Engineer: The target is a STAS domain-containing protein: MVSHALEQGVLVVTVHDDPGSDGRAVLLARISDLVKGHAPTSLVLVLDGPAAADSAVGVVLRVHRLCSRLGLVMSVATHSAPVRRLLEADADAGGTRLVVLARADTAIRLTAAALTAAA

The starting nanobody, numbered sequentially along its chain, is: QVQLVESGGALVQPGGSLRLSCAASGRSISDYNMRWYRQAPGKEREWVAYIGVSGDVTLYEDSVKGRFTISRDDARNTVYLQMNSLKPEDTAVYYCAAQDPRSRPPLLYWGQGTQVTVSS

The two are predicted to dock like this:
């Protein structure tokens, strides 16, 4: 299951469970719906606990392709170094850069939109 | 830097229509994703509509789908928001925003806003 929060244009989606091979399509659809429904300036995807699994990597990369098409900045946070390595190795060089971090709070701070007042 | 000026805000009755304009200067909007936001009194600014650099991708917040249409005219350096079937809950200051899709970190350039009031 996933939870989400939206603050100042940053959509934070936390994945709580390993989707397994059967749950990947449902997870992708849910994250995609949240991205399209909120049109954030940046997405922070958190793989929490059991969700930090190899089965989630493909979903993360497909979400990244969506964000790249929409021009959205995407970060992923996970405590799993092996999962971070897989994500870094597979990131699409031709799209919006995928930022891979260990900590969710760092990801949120780094991707928050800056306000610029029009003169 | 791109500068944005919104216009077209007015007082209208429920069920009415308005077209907001967002005139850009300093830079061409052709390189930017363009967005509309709104902020009602006492509330956080919320996203309303999005149009990508190519114009082929448009997205809308659920409460305005079917009623609002975002468009861009890159030759006139202007973005529009057509608002139909207006409701009192649409009352807000409306802001145009430009986002360079290649910008890291993600940075929005904001206009000053235009007031829309929907009341009997």

Analyst: All structures and binding effects here are predictions from modelled interfaces, not measurements.

Engineer: The first candidate combines R35F and L59Y. Binder R35, in CDR1, hydrogen-bonds to the backbone of target A39 and P40 and touches T41, while L59 in CDR2 rests against target K36. Which is predicted to bind more tightly, candidate or start?

Analyst: The start, by far, so it is the incumbent. The candidate cannot be placed reliably on the target. Phenylalanine cannot donate arginine's hydrogen bonds, a plausible cause, though this pair doesn't separate the mutations.

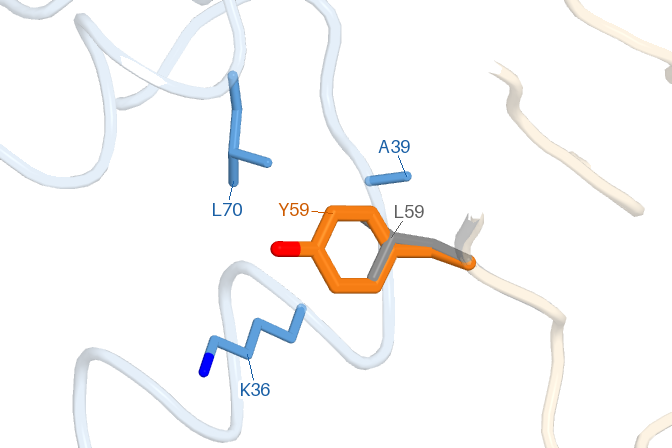
L59Y overlaid on the earlier pose near target K36, A39 and L70, with the old side chain gray, the new one orange and target residues blue. Each close-up shows one of several predicted models, with close polar atoms joined by dashes; the text follows the consensus of the predictions, so the two can differ.

Engineer: Would R35H alone, replacing that arginine beside target A39, P40 and T41, bind more weakly or more strongly?

Analyst: Far more weakly, the prediction says, with no dependable pose. Histidine can donate a hydrogen bond, but is probably too short to reach the same backbone carbonyls.

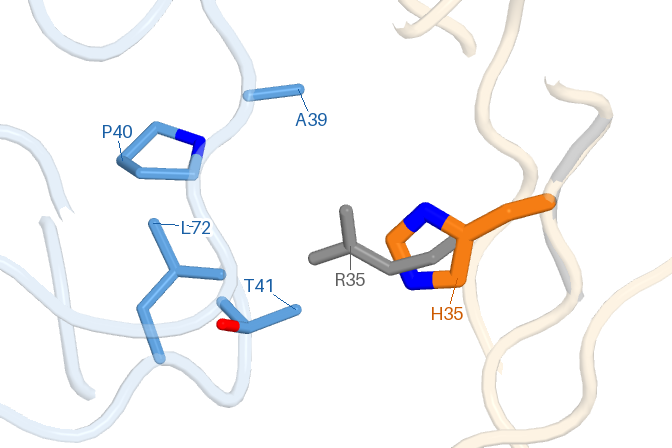
R35H overlaid on the earlier pose near target A39, P40 and T41.

Engineer: In CDR3, R104 lies against target V73 and T96. What does R104G do to affinity?

Analyst: It is expected to reduce it, and the binder's placement becomes uncertain. Glycine removes the side chain and loosens the loop, and either could matter.

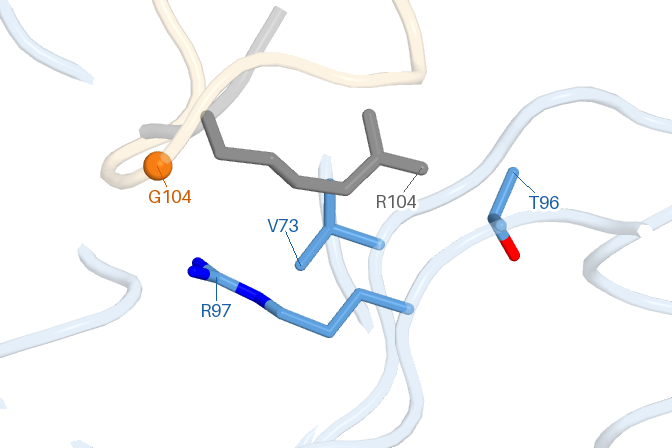
R104G with target V73, T96 and R97.

Engineer: D31T changes a CDR1 residue with no steady target contact, and R104N replaces the arginine on target V73 and T96. Before I order the pair, does it hurt binding?

Analyst: Yes, predicted binding suffers, and no reliable pose emerges. Short, polar asparagine may be a poor substitute for arginine's long hydrocarbon stem, although D31T could contribute.

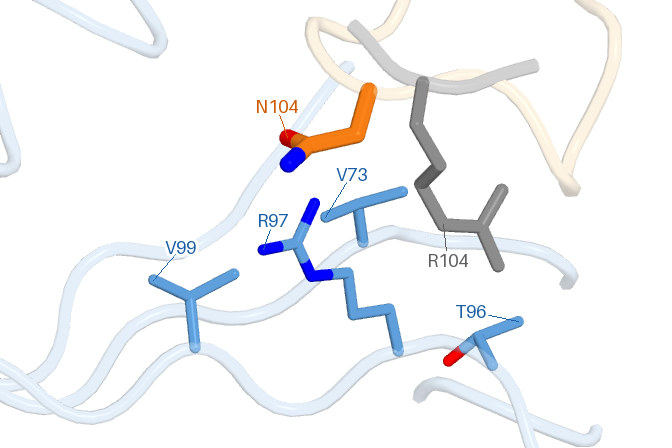
R104N with target V73, T96, R97 and V99.

Engineer: R35W puts tryptophan where the binder hydrogen-bonds to target A39 and P40. Better, worse or tie?

Analyst: Far worse in the prediction, with the binding geometry unresolved. Every candidate with a ring here does badly, suggesting that this stretch of backbone needs arginine's flexible reach and multiple hydrogen-bond donors.

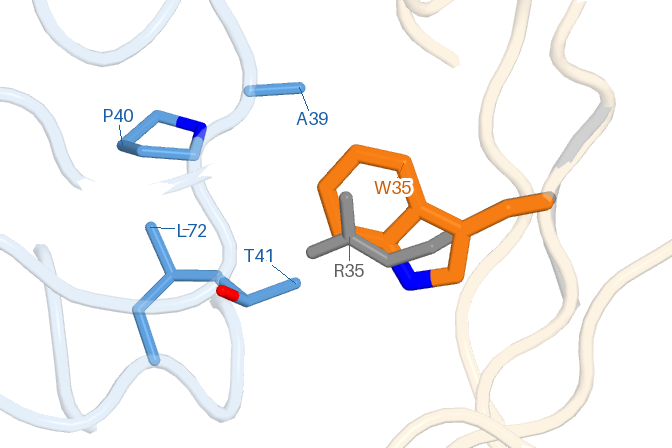
R35W overlaid on the earlier pose near target A39, P40 and T41.

Engineer: Take I29L with P106V. I29 in CDR1 has no steady target contact, and P106 in CDR3 touches target V73. Does candidate or incumbent bind more tightly?

Analyst: The incumbent, by a wide computed margin. The candidate has no trustworthy pose to explain why. Losing proline's rigidity could disturb CDR3, or I29L could reshape CDR1.

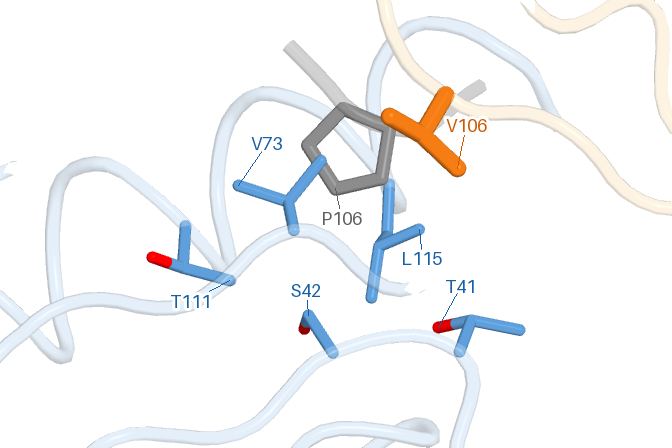
P106V with target T41, S42, V73, T111 and L115.

Engineer: Now G52N with R104I. G52 in CDR2 makes no steady contact, while binder R104 meets target V73 and T96. Weaker or stronger?

Analyst: Stronger, as modelled, so this becomes the incumbent. Binder N52 hydrogen-bonds to the backbone of target R69, and I104 sits against target V73 and R97, although binder P106 leaves V73. The added bond could help, as could a branched hydrophobic side chain beside valine. Neither mutation can be credited alone.

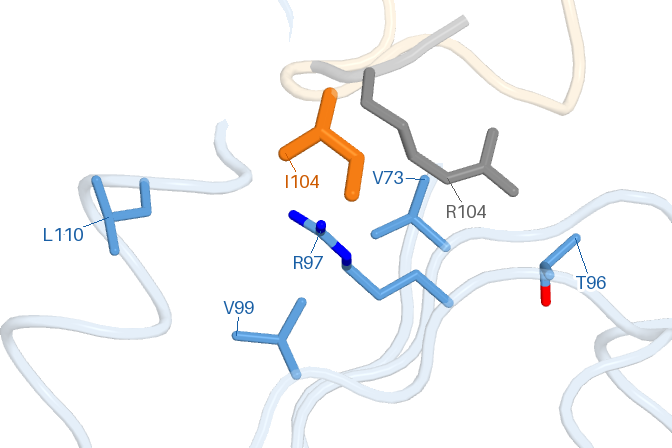
R104I with target V73, T96 and R97.

Engineer: V57 in CDR2 touches target L70. What does V57I do to affinity?

Analyst: It raises predicted affinity and is carried forward. I57 reaches both R69 and L70 of the target, so the extra carbon probably extends the nonpolar contact. Elsewhere, binder L108 gains a backbone hydrogen bond to target T116, while binder L59 loses a contact it had with target L70.

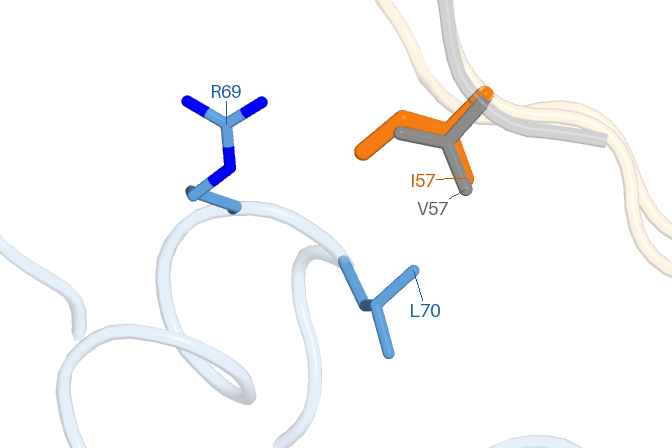
V57I with target R69 and L70.

Engineer: In the incumbent, N33 of CDR1 hydrogen-bonds to the backbone of target L70 and G71. Does N33I hurt binding?

Analyst: No, it is predicted to help, and it joins the incumbent. I33 gives up those bonds and lies against target G71, while binder L108 and W110 gain contacts with target A113 and T116, respectively. Glycine leaves its backbone accessible, and covering it with a hydrophobic group, along with those distant gains, may outweigh the lost bonds.

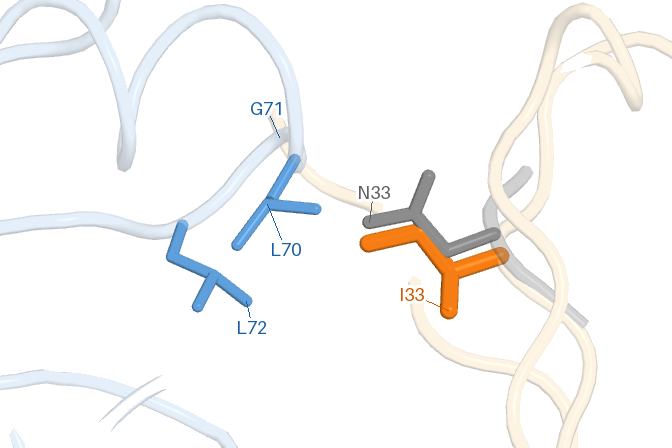
N33I with target L70, G71 and L72.

Engineer: Binder P106 now touches target T41, T111 and A113, and shares a backbone hydrogen bond with A114. Is P106V alone better, worse or a tie?

Analyst: A computed tie, so proline stays. V106 keeps only target A113, and the contacts just gained by binder L108 and W110 disappear. The contacts don't explain this tolerance. The earlier P106V candidate had I29L and a different background, so its large loss cannot be assigned to either mutation.

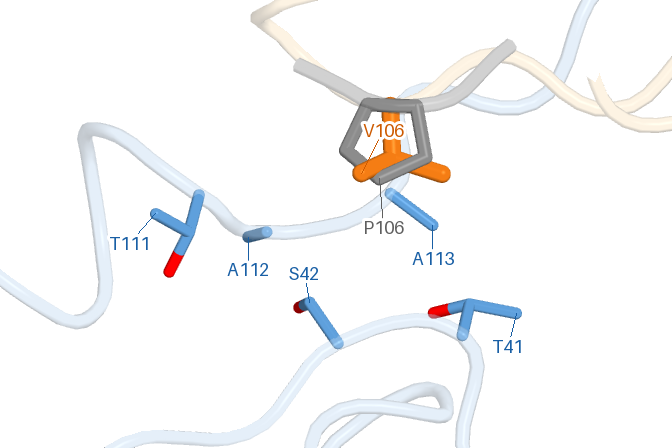
P106V with target T41, T111 and A113.

Engineer: Its CDR3 neighbour P105 touches target T111. Which binds more tightly, P105I or the incumbent?

Analyst: Neither; the predictions look equivalent, and the incumbent stays. I105 meets target A114, and binder P106 gains target S42 but loses its backbone bond to A114. Binder I104 and L108 also lose target V73 and A113, respectively. The loop seems to trade contacts without net benefit.

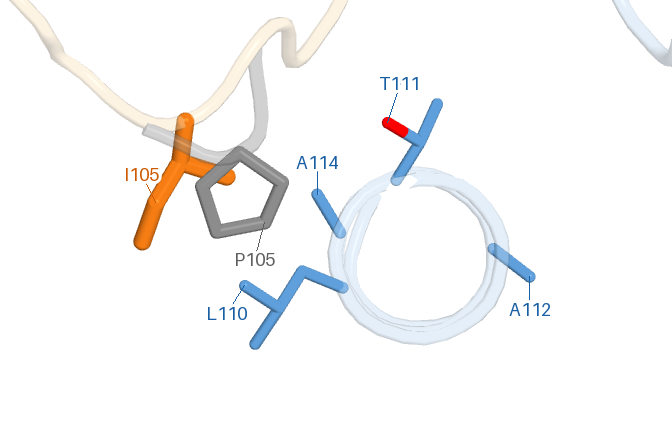
P105I with target T111, A112 and A114.

Engineer: Y50 in CDR2 lies against target A39 and L70 and hydrogen-bonds to the L70 backbone. Would Y50W bind more weakly or more strongly?

Analyst: Much more weakly, by prediction. W50 still touches both residues, but the hydrogen bond goes, as do the contacts of binder L108 with target A113 and binder W110 with target T116. An aromatic ring alone appears insufficient; tyrosine's size and precisely placed hydroxyl probably matter.

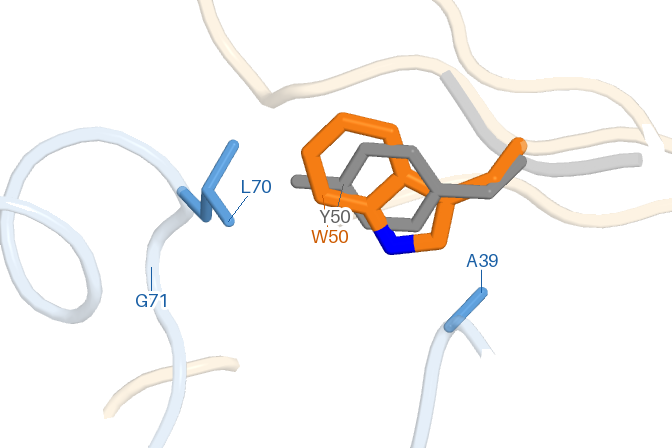
Y50W with target A39, L70 and G71.

Engineer: Binder I33 covers target G71. What does I33T do to affinity?

Analyst: It reduces modelled affinity. T33 only grazes target L70 and G71. Binder P106 loses its backbone bond to target A114, and binder L108 and W110 lose their packing against target A113 and T116. Smaller, more polar threonine probably covers this patch less well.

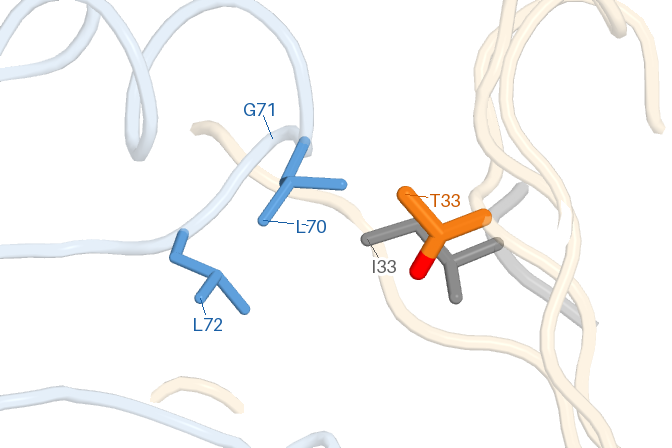
I33T with target L70, G71 and L72.

Engineer: Y50E replaces the binder tyrosine that contacts target A39 and L70. Before it goes on the order sheet, does it hurt?

Analyst: Yes, predicted binding suffers badly, and the pose is uncertain. Glutamate lacks the ring and, when charged, cannot donate a hydrogen bond to a backbone carbonyl. Together with Y50W, this suggests that the site wants both ring and hydroxyl.

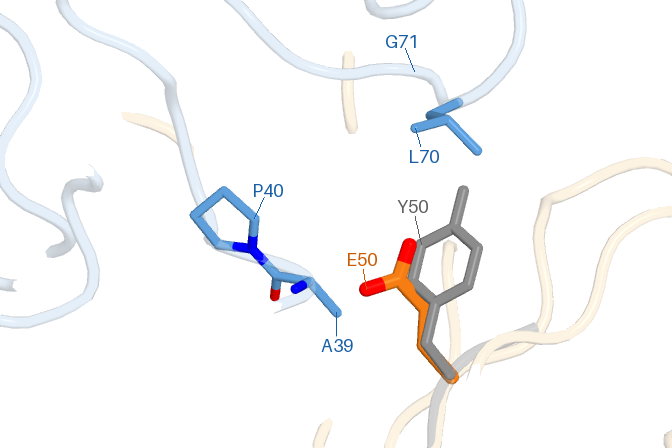
Y50E overlaid on the earlier pose near target A39, P40, L70 and G71.

Engineer: Q99 in CDR3 now touches target T41 and hydrogen-bonds to its backbone. How would you tag Q99R: better, worse or tie?

Analyst: Worse, by a large predicted margin. R99 bonds to the backbone of target G71 instead. Binder L59 and P106 gain target L70 and V73, while binder I104 and L108 lose target R97 and A113. The longer, charged side chain may not fit beside T41, shifting the interface around it.

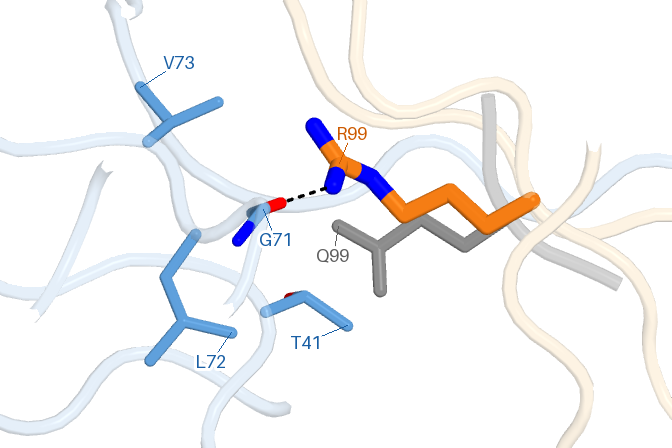
Q99R with target T41, G71 and V73.

Engineer: P101 in CDR3 rests on target G71. Between P101A and the incumbent, which binds more tightly?

Analyst: Neither, as computed, so proline is retained. A101 only brushes G71, and binder W110 loses its packing against target T116. The proline ring apparently contributes little that alanine cannot.

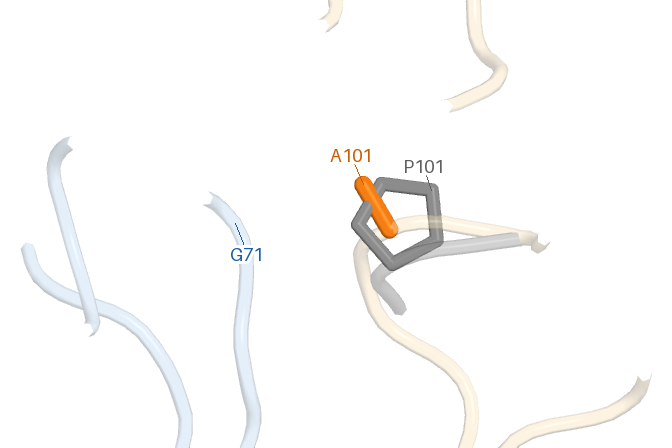
P101A with target G71.

Engineer: Back at binder P105, which touches target T111, would P105V be weaker or stronger?

Analyst: Probably neither; predicted binding is roughly equal, and the incumbent stands. V105 has no steady target contact. Binder P106 loses its bond to target A114, and binder L108 and W110 their packing against target A113 and T116. As with P105I, the position seems tolerant, and those distant contacts look dispensable.

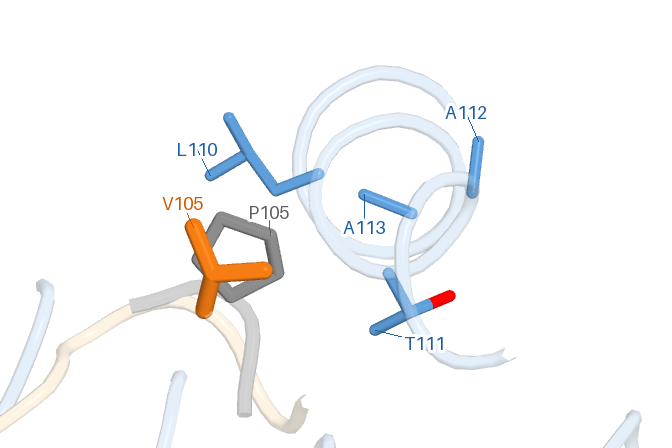
P105V with target L110, T111, A112 and A113.

Engineer: L107 in CDR3 makes only glancing contact with target A114. What does L107F do to affinity?

Analyst: It leaves predicted affinity about where it was and isn't kept. The larger ring reaches target A114 and T116, but binder P106, L108 and W110 lose the same contacts as with P105V. More contact at one side chain need not improve the whole interface.

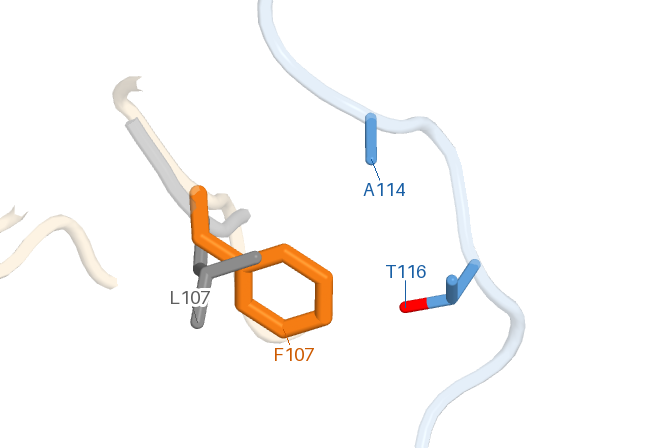
L107F with target A114 and T116.

Engineer: Consider I33T with I104L. Binder I33 touches target G71, and binder I104 touches target V73 and R97. Does the pair hurt binding?

Analyst: No, it is essentially neutral in the prediction, so the incumbent remains. T33 skims target L70 and G71, and L104 keeps only target R97. Binder P106 loses its bond to target A114, and binder L108 its contact with target A113. Since I33T alone is worse, leucine may compensate, but its contacts don't show how, and no candidate carries I104L alone.

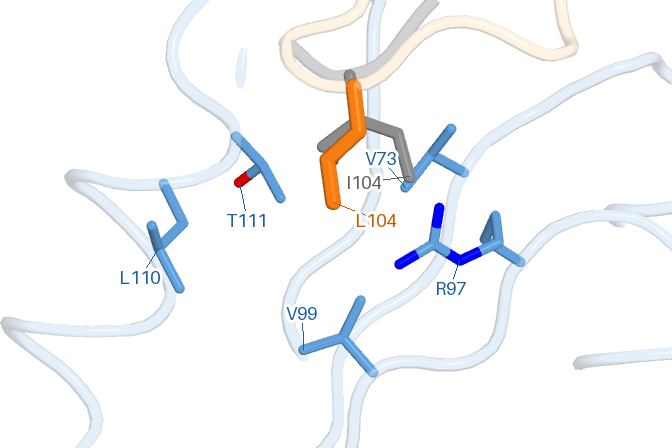
I104L with target V73, R97 and V99.

Engineer: Which design is best overall?

Analyst: The one carrying N33I, G52N, V57I and R104I. It is predicted to bind far better than the start, with a confidently modelled interface. Its sequence is: QVQLVESGGALVQPGGSLRLSCAASGRSISDYIMRWYRQAPGKEREWVAYINVSGDITLYEDSVKGRFTISRDDARNTVYLQMNSLKPEDTAVYYCAAQDPRSIPPLLYWGQGTQVTVSS

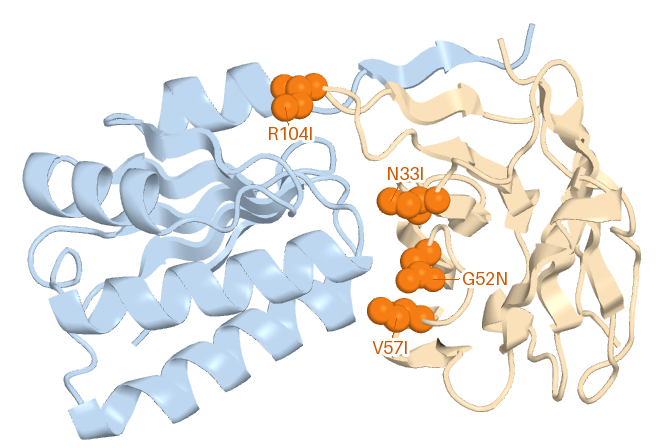
The whole final complex, with the target pale blue, the binder pale orange and the side chains that differ from the start as orange spheres.

Engineer: What does this target want from a binder?

Analyst: The predictions favor side chains that hydrogen-bond to its exposed backbone: binder R35 to target A39 and P40, Y50 to target L70, and Q99 to target T41. Binder N52 adds a bond to target R69, though its separate value is unknown.

Around those bonds, they favor hydrophobic side chains: isoleucine at binder 33 over target G71, isoleucine at 57 against target R69 and L70, and probably isoleucine or leucine at 104 near target R97. Binder L108 and framework W110 pair backbone to backbone with the target's A114 to A118 stretch. In that setting, binder positions 101, 105, 106 and 107 accept the nonpolar replacements tried, without gain.

The predictions argue against rings at binder 35, tryptophan or glutamate at 50, arginine at 99, threonine alone at 33, and glycine or possibly asparagine at 104. Above all, they favor preserving R35, Y50 and Q99 while adjusting the nonpolar contacts around them.